A binder at this site has to reconcile two kinds of chemistry: nonpolar side chains that favor burial, and polar groups that need new hydrogen-bond partners if they lose their water. Both are spread over the helices, strands and loop of the target, a DUF370 domain-containing protein from an unclassified Bacillus. Every structure and every effect on binding described here is computed, and none has been measured.

The target sequence is: MYVHVGEDVLVQSNDIIAILDKGSVHDSPIMLEFFQIRNHEIINLSKGEYKSIIITKHQVYLSPLASNTLNKRTKYGSQQISFK

The starting design, a nanobody, is: QVQLVESGGGSVQAGGSLRLSCAASGSSLSYKVVGWFRQAPGKEREGVAALNAARGTTYYADSVKGRFTVSLDNAKNTVYLQMNSLKPEDTALYYCAAGLPPRNLRHFPAGMGYWGQGTQVTVSA

The two are predicted to dock like this:
């Protein structure tokens, strides 16, 4: 099953480790340290300010979509995203 | 929520110096990457200098190496850009940004989450 995470990018739902709010990550020294040691490429899908951070097995995405929106897409199967 | 406010911009003759300041509120910069970016009219925004505050490592654009120095004052939660030997091509709107610290500073980070409004630097011939 695929989740649309912005800019027509699809991610397999089983590759998603976490969907985090931008503010929550930036307010957390522990989470910032995680990015300090992580050897993954960060892919910015936002043309402006991003709202969420999507950690996958392979890459980190910065999405213009709110974390709540992305959580609903993964929680409810996100059927419309699978065909887009 | 992090807010960034730049100051110290202005007009200067070529060969002169300016020091830009970026005061942060709402969160400590000591756990982030902080950086300076600039945009000249009609050009794309480009990275100038970055500091991984937790590691104390820096990265500079080739066009500014040896002339610009980025530093952090943790007590004031303020990042600085010392700009020496200024050239007319350094004329731009300079932005401060803070973001997700990368493991290595090999290029300017994509994880900038907060941006200032910018401060103008104008260098006349």
């Amino acid at each position: 099953m695929y989740v649309h995470v912005g800019e027509d990018v699809l991610v397999q739902s089983n590759d998603i480790i976490a969907i985090l709010d931008k503010g929550s990550v930036h307010d957390s020294p522990i989470m910032l340290e995680f990015f300090q040691i992580r050897n993954h490429e960060i892919i910015n899908l936002s043309k402006g300010e991003y709202k969420s951070i999507i950690i996958t097995k392979h890459q980190v995405y910065l999405s213009p979509l709110a974390s709540n929106t992305l959580n609903k897409r993964t929680k409810y199967g996100s059927q419309q995203i699978s065909f887009k | 929520q992090v807010q960034l406010v730049e100051s110290g911009g202005g007009s200067v003759q070529a060969g002169g110096s300016l020091r830009l300041s970026c005061a942060a509120s709402g969160s400590s910069l000591s756990y982030k990457v902080v950086g300076w970016f600039r945009q000249a009219p009609g050009k794309e925004r480009e990275g100038v200098a970055a500091l991984n505050a937790a590691r104390g490592t820096t990265y500079y654009a080739d066009s500014v190496k040896g002339r610009f120095t980025v530093s952090l004052d943790n007590a004031k939660n303020t990042v600085y850009l010392q700009m020496n030997s200024l050239k007319p091509e350094d004329t731009a709107l300079y932005y401060c940004a803070a973001g997700l610290p990368p493991r290595n500073l090999r290029h300017f980070p994509a994880g900038m989450g907060y941006w200032g409004q910018g401060t103008q630097v104008t260098v006349s011939a």

Numbering runs sequentially along each chain and follows no antibody scheme. At the outset, the binder's CDR1 lays Tyr31 against target Pro29 and Leu32, while its Lys32 hydrogen-bonds to the backbone of target His26. In CDR2, Asn52 and Arg55 meet target Gln36. In CDR3, Leu100 rests on target His26, Phe35 and Ile53, and Tyr114 on target Lys22 and His26. Each variant is built on the running best and compared with it.

The variant P102A/A110I is predicted to improve binding and becomes the running best. Binder Pro102 only grazes target Phe35 and Gln36, whereas the alanine settles against target Ile42, a suitable neighbor for a methyl group. Position 110 stays in light contact, now with target Asn44, Ser46 and Lys47. Elsewhere, binder Leu100 gains target Val25, Tyr31 shifts toward target Glu33 and Gln36, and Lys32 loses its hydrogen bond. Better nonpolar packing may explain the gain, but neither replacement can take sole credit.

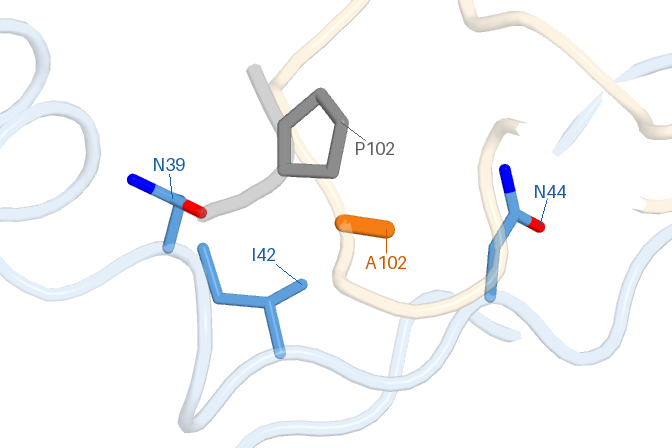
P102A near target Asn39, Ile42 and Asn44, with the old binder laid onto the new pose, the old side chain gray, the new one orange and target residues blue. Dashes in these pictures mark polar contacts in a single prediction; only those that persist from model to model count as bonds in the text.

K32H/G113L is expected to be a much weaker binder, and the model cannot place it reliably. In the running best, binder Lys32 lies against target His26, and the backbone of Gly113 hydrogen-bonds to target Lys22. A leucine could crowd that close approach or disfavor a backbone shape open to glycine, though the histidine may also contribute.

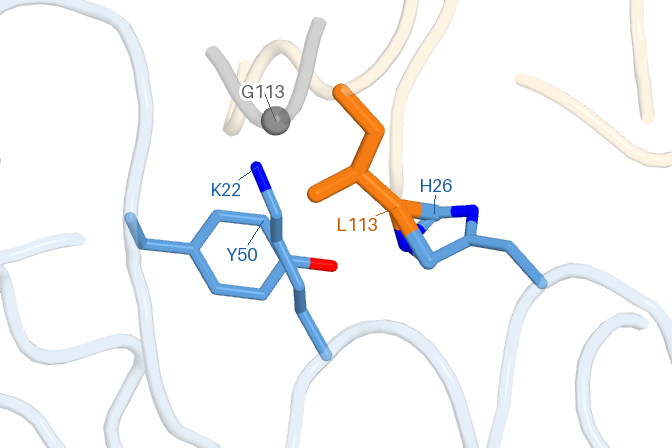
G113L beside target Lys22, His26 and Tyr50.

L100M/Y114N scores far below the running best, with no dependable pose. Binder Leu100 sits among target Val25, His26, Phe35, Ile53 and Leu62, and its backbone bonds to target Tyr50. Methionine is also nonpolar, but it is unbranched and more flexible. Asparagine removes the ring that binder Tyr114 lays against target Lys22 and His26, so two packing sites change at once.

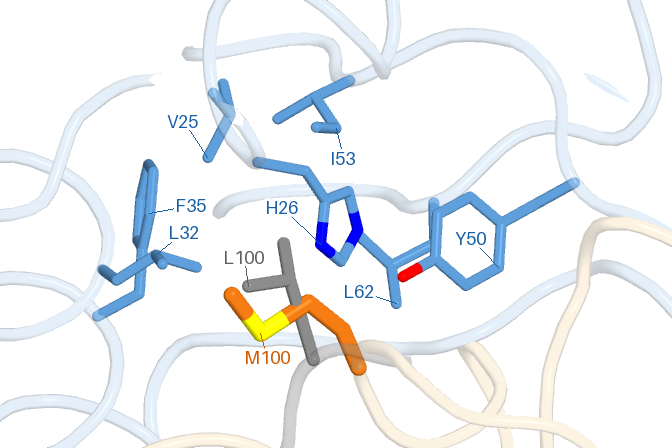
L100M, laid onto the earlier pose, among target Val25, His26, Phe35, Ile53 and Leu62.

With Y31L/I110L/Y114H, predicted binding is far weaker and the arrangement of the complex is uncertain. Binder Tyr31 loses the ring that covers target Leu32, Glu33 and Gln36, and Tyr114 gives way to a smaller, more polar one. Binder Ile110 makes little contact to begin with, so the tyrosines are the more obvious suspects, though neither is isolated here.

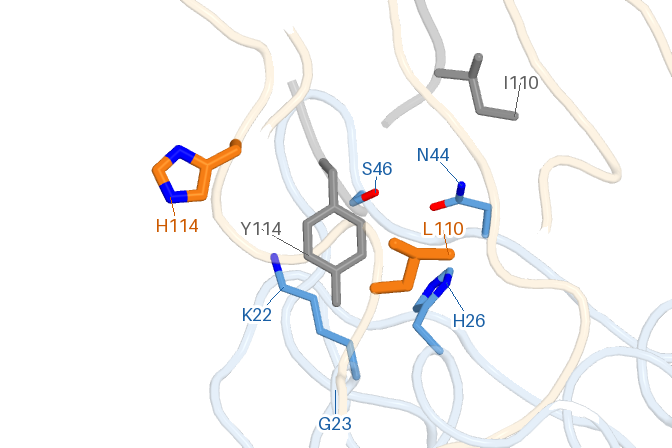
I110L and Y114H, laid onto the earlier pose, near target Lys22, His26, Asn44 and Ser46.

N104L/M112Y is predicted to impair binding severely and yields no trustworthy complex. Binder Asn104 hydrogen-bonds to the backbone of target Asn44, which a leucine side chain cannot do. Binder Met112 pairs its backbone with those of target Gly48 and Tyr50. Tyrosine could in principle keep these bonds, but its bulk may displace the loop.

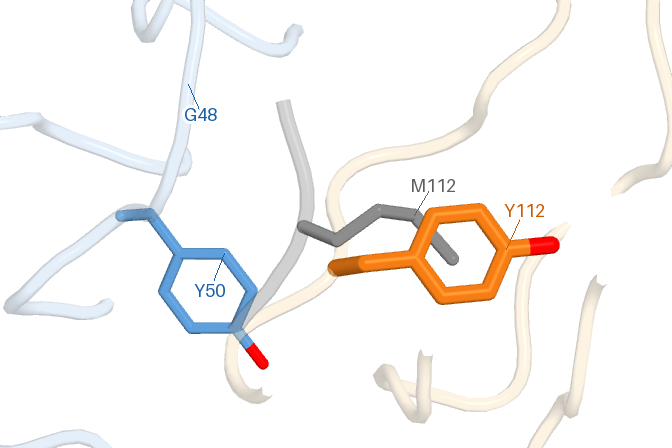
M112Y next to target Gly48 and Tyr50.

L100M/G111D/G113Y also falls far below the running best, without a settled pose. Besides altering binder Leu100, it replaces two glycines whose backbones bond to the target: Gly111 to Asn44 and Ser46, and Gly113 to Lys22. A chain lying this close may have little room for a carboxylate or an aromatic ring.

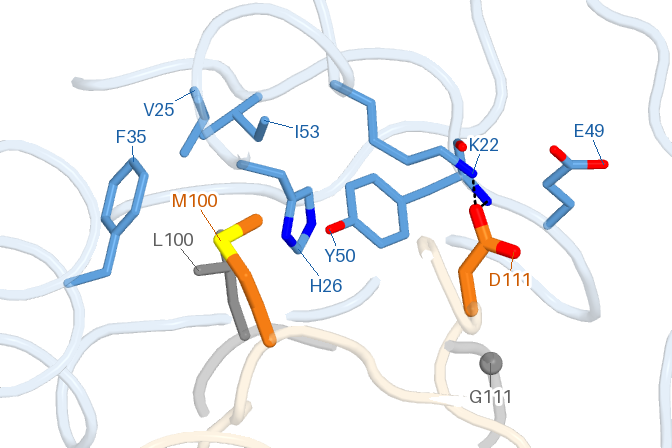
L100M and G111D with target Lys22, Val25, Phe35, Glu49, Tyr50 and Ile53.

Y31M on its own is predicted to bind much more weakly, and no reliable placement emerges. Binder Tyr31 lies across target Leu32, Glu33 and Gln36, with a backbone hydrogen bond to the glutamine. In this sequence context, a flexible thioether apparently cannot substitute for the broad, rigid ring.

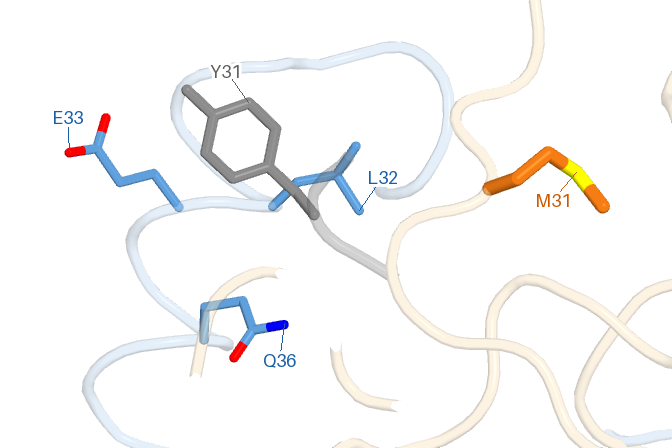
Y31M, laid onto the earlier pose, beside target Leu32, Glu33 and Gln36.

Y31P/L100Q/Y114F is expected to be a far weaker binder, and its pose is unresolved. Proline constrains the CDR1 backbone and removes an amide hydrogen. Glutamine brings a polar group to the largely nonpolar target patch that holds binder Leu100. Phenylalanine keeps the ring at 114, and the effect of losing only the hydroxyl cannot be read alongside such drastic changes.

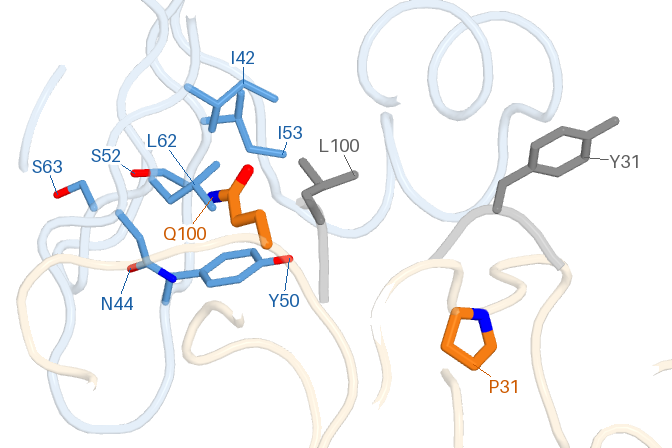
L100Q and Y31P, laid onto the earlier pose, with target Ile42, Tyr50, Ile53 and Leu62.

R55K/A102S/R103Y scores about level with the running best, which stays in place. Binder Lys55 lies against target Gln36 more fully than the arginine does, and Ser102 adds target Asn39 while keeping Ile42. However, binder Arg103 pairs its backbone with target Asn39 and Ile42 and leans on His40 and Ile43, whereas Tyr103 makes no lasting contact. Binder Tyr31 and Leu100 also give up some contact, so gains and losses may cancel.

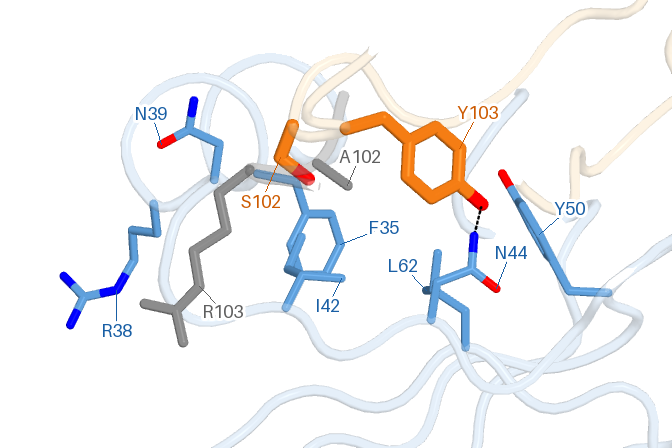
R103Y and A102S, with the old binder laid onto the new pose, near target Arg38, Asn39, Ile42 and Asn44.

The single replacement P101S sharply impairs predicted binding and leaves the pose in doubt. Binder Pro101 rests against target Gln36 and Asn39. Serine could hydrogen-bond to such amides, but it lacks proline's packing surface and backbone restraint, which may help position the adjacent Leu100.

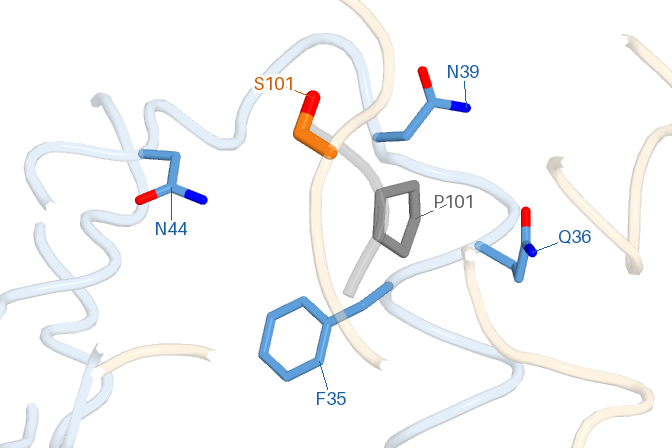
P101S, laid onto the earlier pose, near target Phe35, Gln36 and Asn39.

A102P/R103K/P109D is predicted to bind more tightly and is carried forward. The pose shifts, and binder Lys103 trades the arginine's backbone pairing for contact with target Asn39 and a salt bridge to Glu41. Neither the restored Pro102 nor Asp109 touches the target consistently. Binder Tyr31 returns to target Pro29, Lys32 regains its bond to the His26 backbone, and Arg55 meets Gln36. The charge pair is a plausible contributor, but it is inseparable from the wider rearrangement.

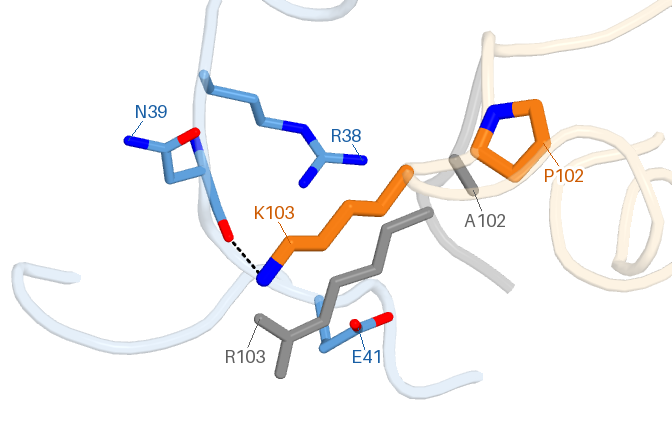
R103K and A102P, with the old binder laid onto the new pose, near target Arg38, Asn39 and Glu41.

L100M/Y114D scores far below the new running best. Binder Met100 keeps the leucine's contacts with target His26, Phe35 and Ile53 and adds Ile42 and Leu62. Binder Asp114, by contrast, loses target Lys22 and only brushes His26, and binder Ser27 and Lys32 also lose contacts with that histidine. This points toward the missing tyrosine ring, although more contacts do not prove that methionine fits well.

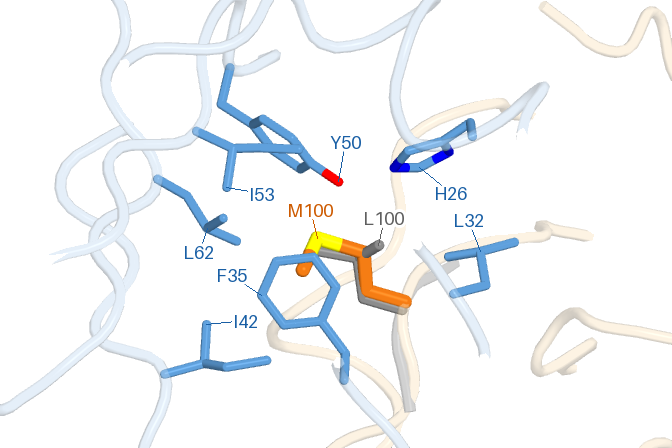
L100M among target His26, Phe35, Ile42, Ile53 and Leu62.

For K32Y/P101A, the prediction is much weaker binding. Binder Tyr32 still lies on target His26 and Leu32 and hydrogen-bonds to the histidine. Binder Ala101, however, touches target Asn39 in place of the proline's Phe35 and Gln36. The pose moves, and binder Asn52 and Arg55 both let go of Gln36. Together with P101S, this suggests that the proline helps hold the binder against this helix.

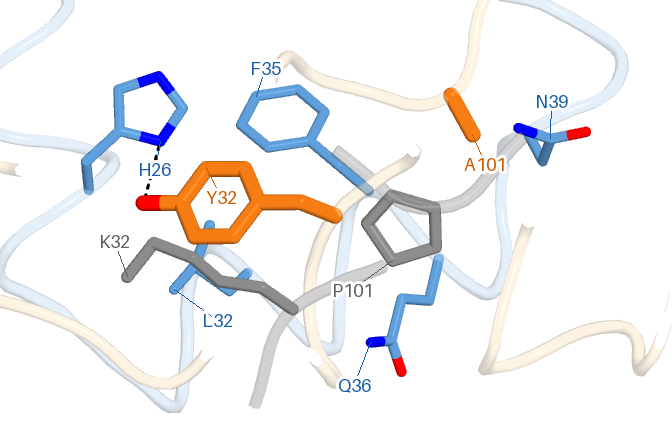
P101A and K32Y near target His26, Leu32, Phe35, Gln36 and Asn39.

K32V alone is expected to be a stronger binder and takes over as the running best. The valine gives up the lysine's contact and hydrogen bond with target His26, keeping only target Leu32. Binder Tyr31 gains a backbone bond to target Gln36, while Arg55 and Leu100 lose some packing. A compact nonpolar group may suit the leucine better than a long charged chain does, and the lost hydrogen bond appears dispensable.

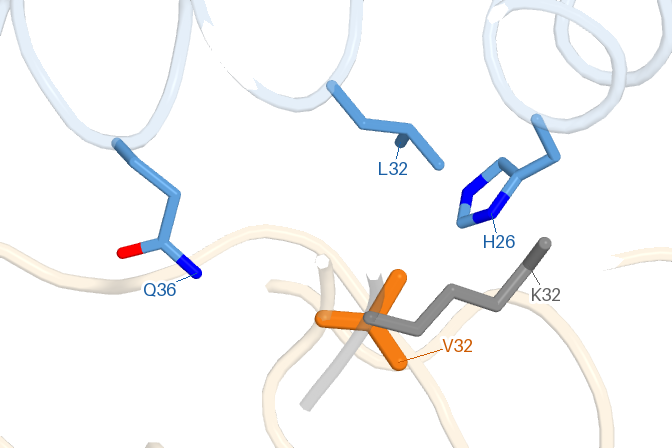
K32V beside target His26, Leu32 and Gln36.

Y31M/P102A scores above the running best, and both replacements are kept. Binder Met31 preserves the tyrosine's packing on target Pro29 and Leu32 and its backbone bond to Gln36. Ala102 sits against target Ile42, which the proline only skims. Binder Leu100 recovers target Val25 and His26, though Pro101 and Ile110 lose some contact. Y31M is strongly unfavorable in the earlier background, which differs at 32, 103 and 109, so its effect seems to depend on context.

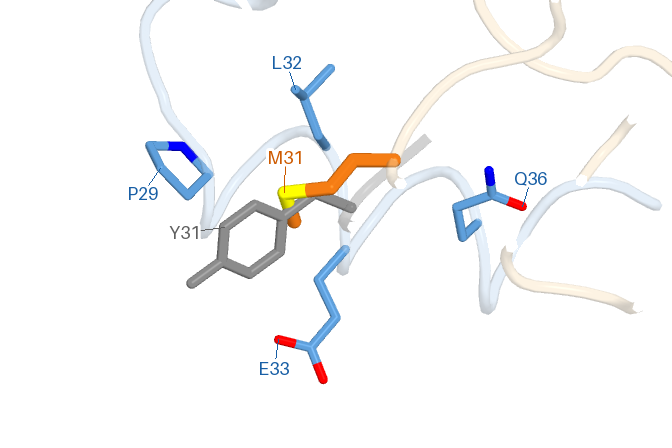
Y31M near target Pro29, Leu32, Glu33 and Gln36.

L100Y is predicted to impair binding greatly, and no credible pose is found. Binder Leu100 is once more surrounded by target Val25, His26, Phe35, Ile53 and Leu62. A rigid ring tipped with a hydroxyl is probably too long or too polar for this space.

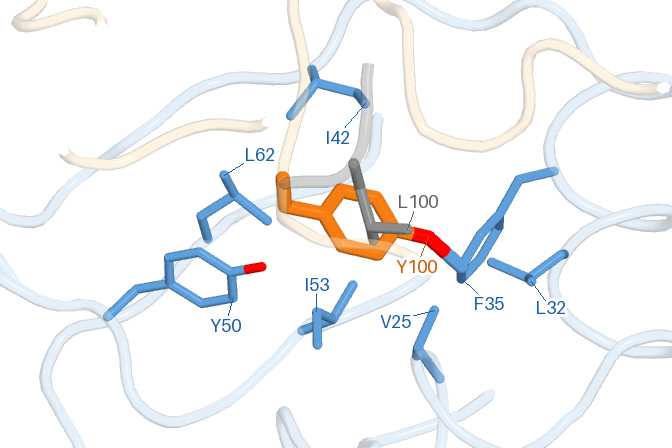
L100Y among target Val25, Phe35, Tyr50, Ile53 and Leu62.

S27D/K103F is predicted to bind more weakly, so the running best stands. Binder Asp27 makes closer contact with target His26 than the serine does, but brings its negative charge near the target's own Asp27. Binder Phe103 pairs its backbone with target Asn39 and Ile42, yet loses the lysine's packing on His40 and Ile43. Either the repulsion or the lost packing could be responsible.

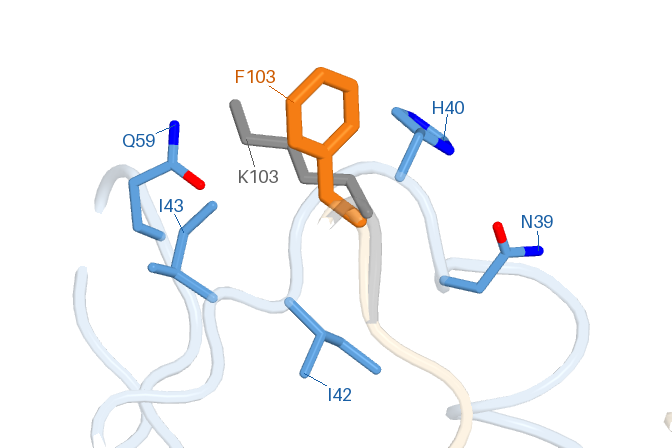
K103F near target Asn39, His40, Ile42 and Ile43.

The best design overall carries Y31M/K32V/P102A/R103K/P109D/A110I. It scores far above the starting design, and its interface is predicted with confidence. In this model, binder Asp109 forms a salt bridge with target Lys47, while Lys103 no longer bridges to Glu41.

Its sequence is: QVQLVESGGGSVQAGGSLRLSCAASGSSLSMVVVGWFRQAPGKEREGVAALNAARGTTYYADSVKGRFTVSLDNAKNTVYLQMNSLKPEDTALYYCAAGLPAKNLRHFDIGMGYWGQGTQVTVSA

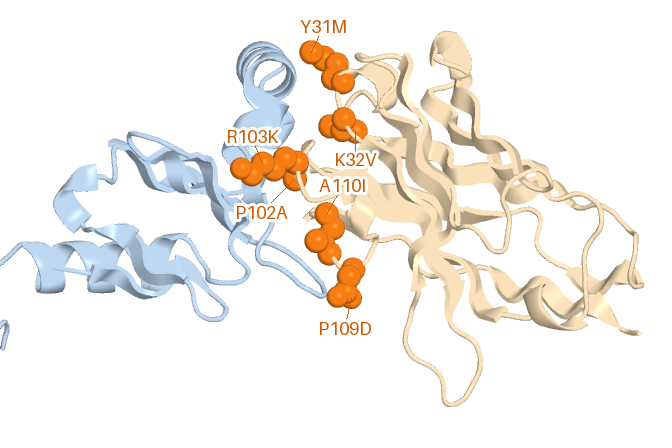
The whole final complex, with the target pale blue, the binder pale orange and side chains that differ from the start as orange spheres.

The predictions favor a binder that places leucine at 100 against target Val25, His26, Phe35, Ile53 and Leu62, followed by proline at 101 against Gln36 and Asn39. Tyrosine at 100 and serine at 101 are each strongly unfavorable. Every variant with methionine or glutamine at 100, or without Tyr114 on target Lys22 and His26, also does poorly, though always with other replacements present.

Along the target's strand and loop, the models favor close backbone hydrogen bonding. Binder Lys103 pairs with target Ile42, and Asn104 bonds to the Asn44 backbone. Binder Gly111 meets target Asn44 and Ser46, Met112 meets Gly48 and Tyr50, and Gly113 meets Lys22. Extra bulk at 111 to 113 is best avoided, while a small residue at 102 and an acid at 109 fit the preferred model.

On the helical side, the predictions favor valine at 32 against target Leu32, with methionine at 31 only in a compatible background, and Asn52 and Arg55 retained at target Gln36. An acid near target Asp27 warrants caution, as does an aromatic residue at 103, which brings no predicted gain in either variant that carries one.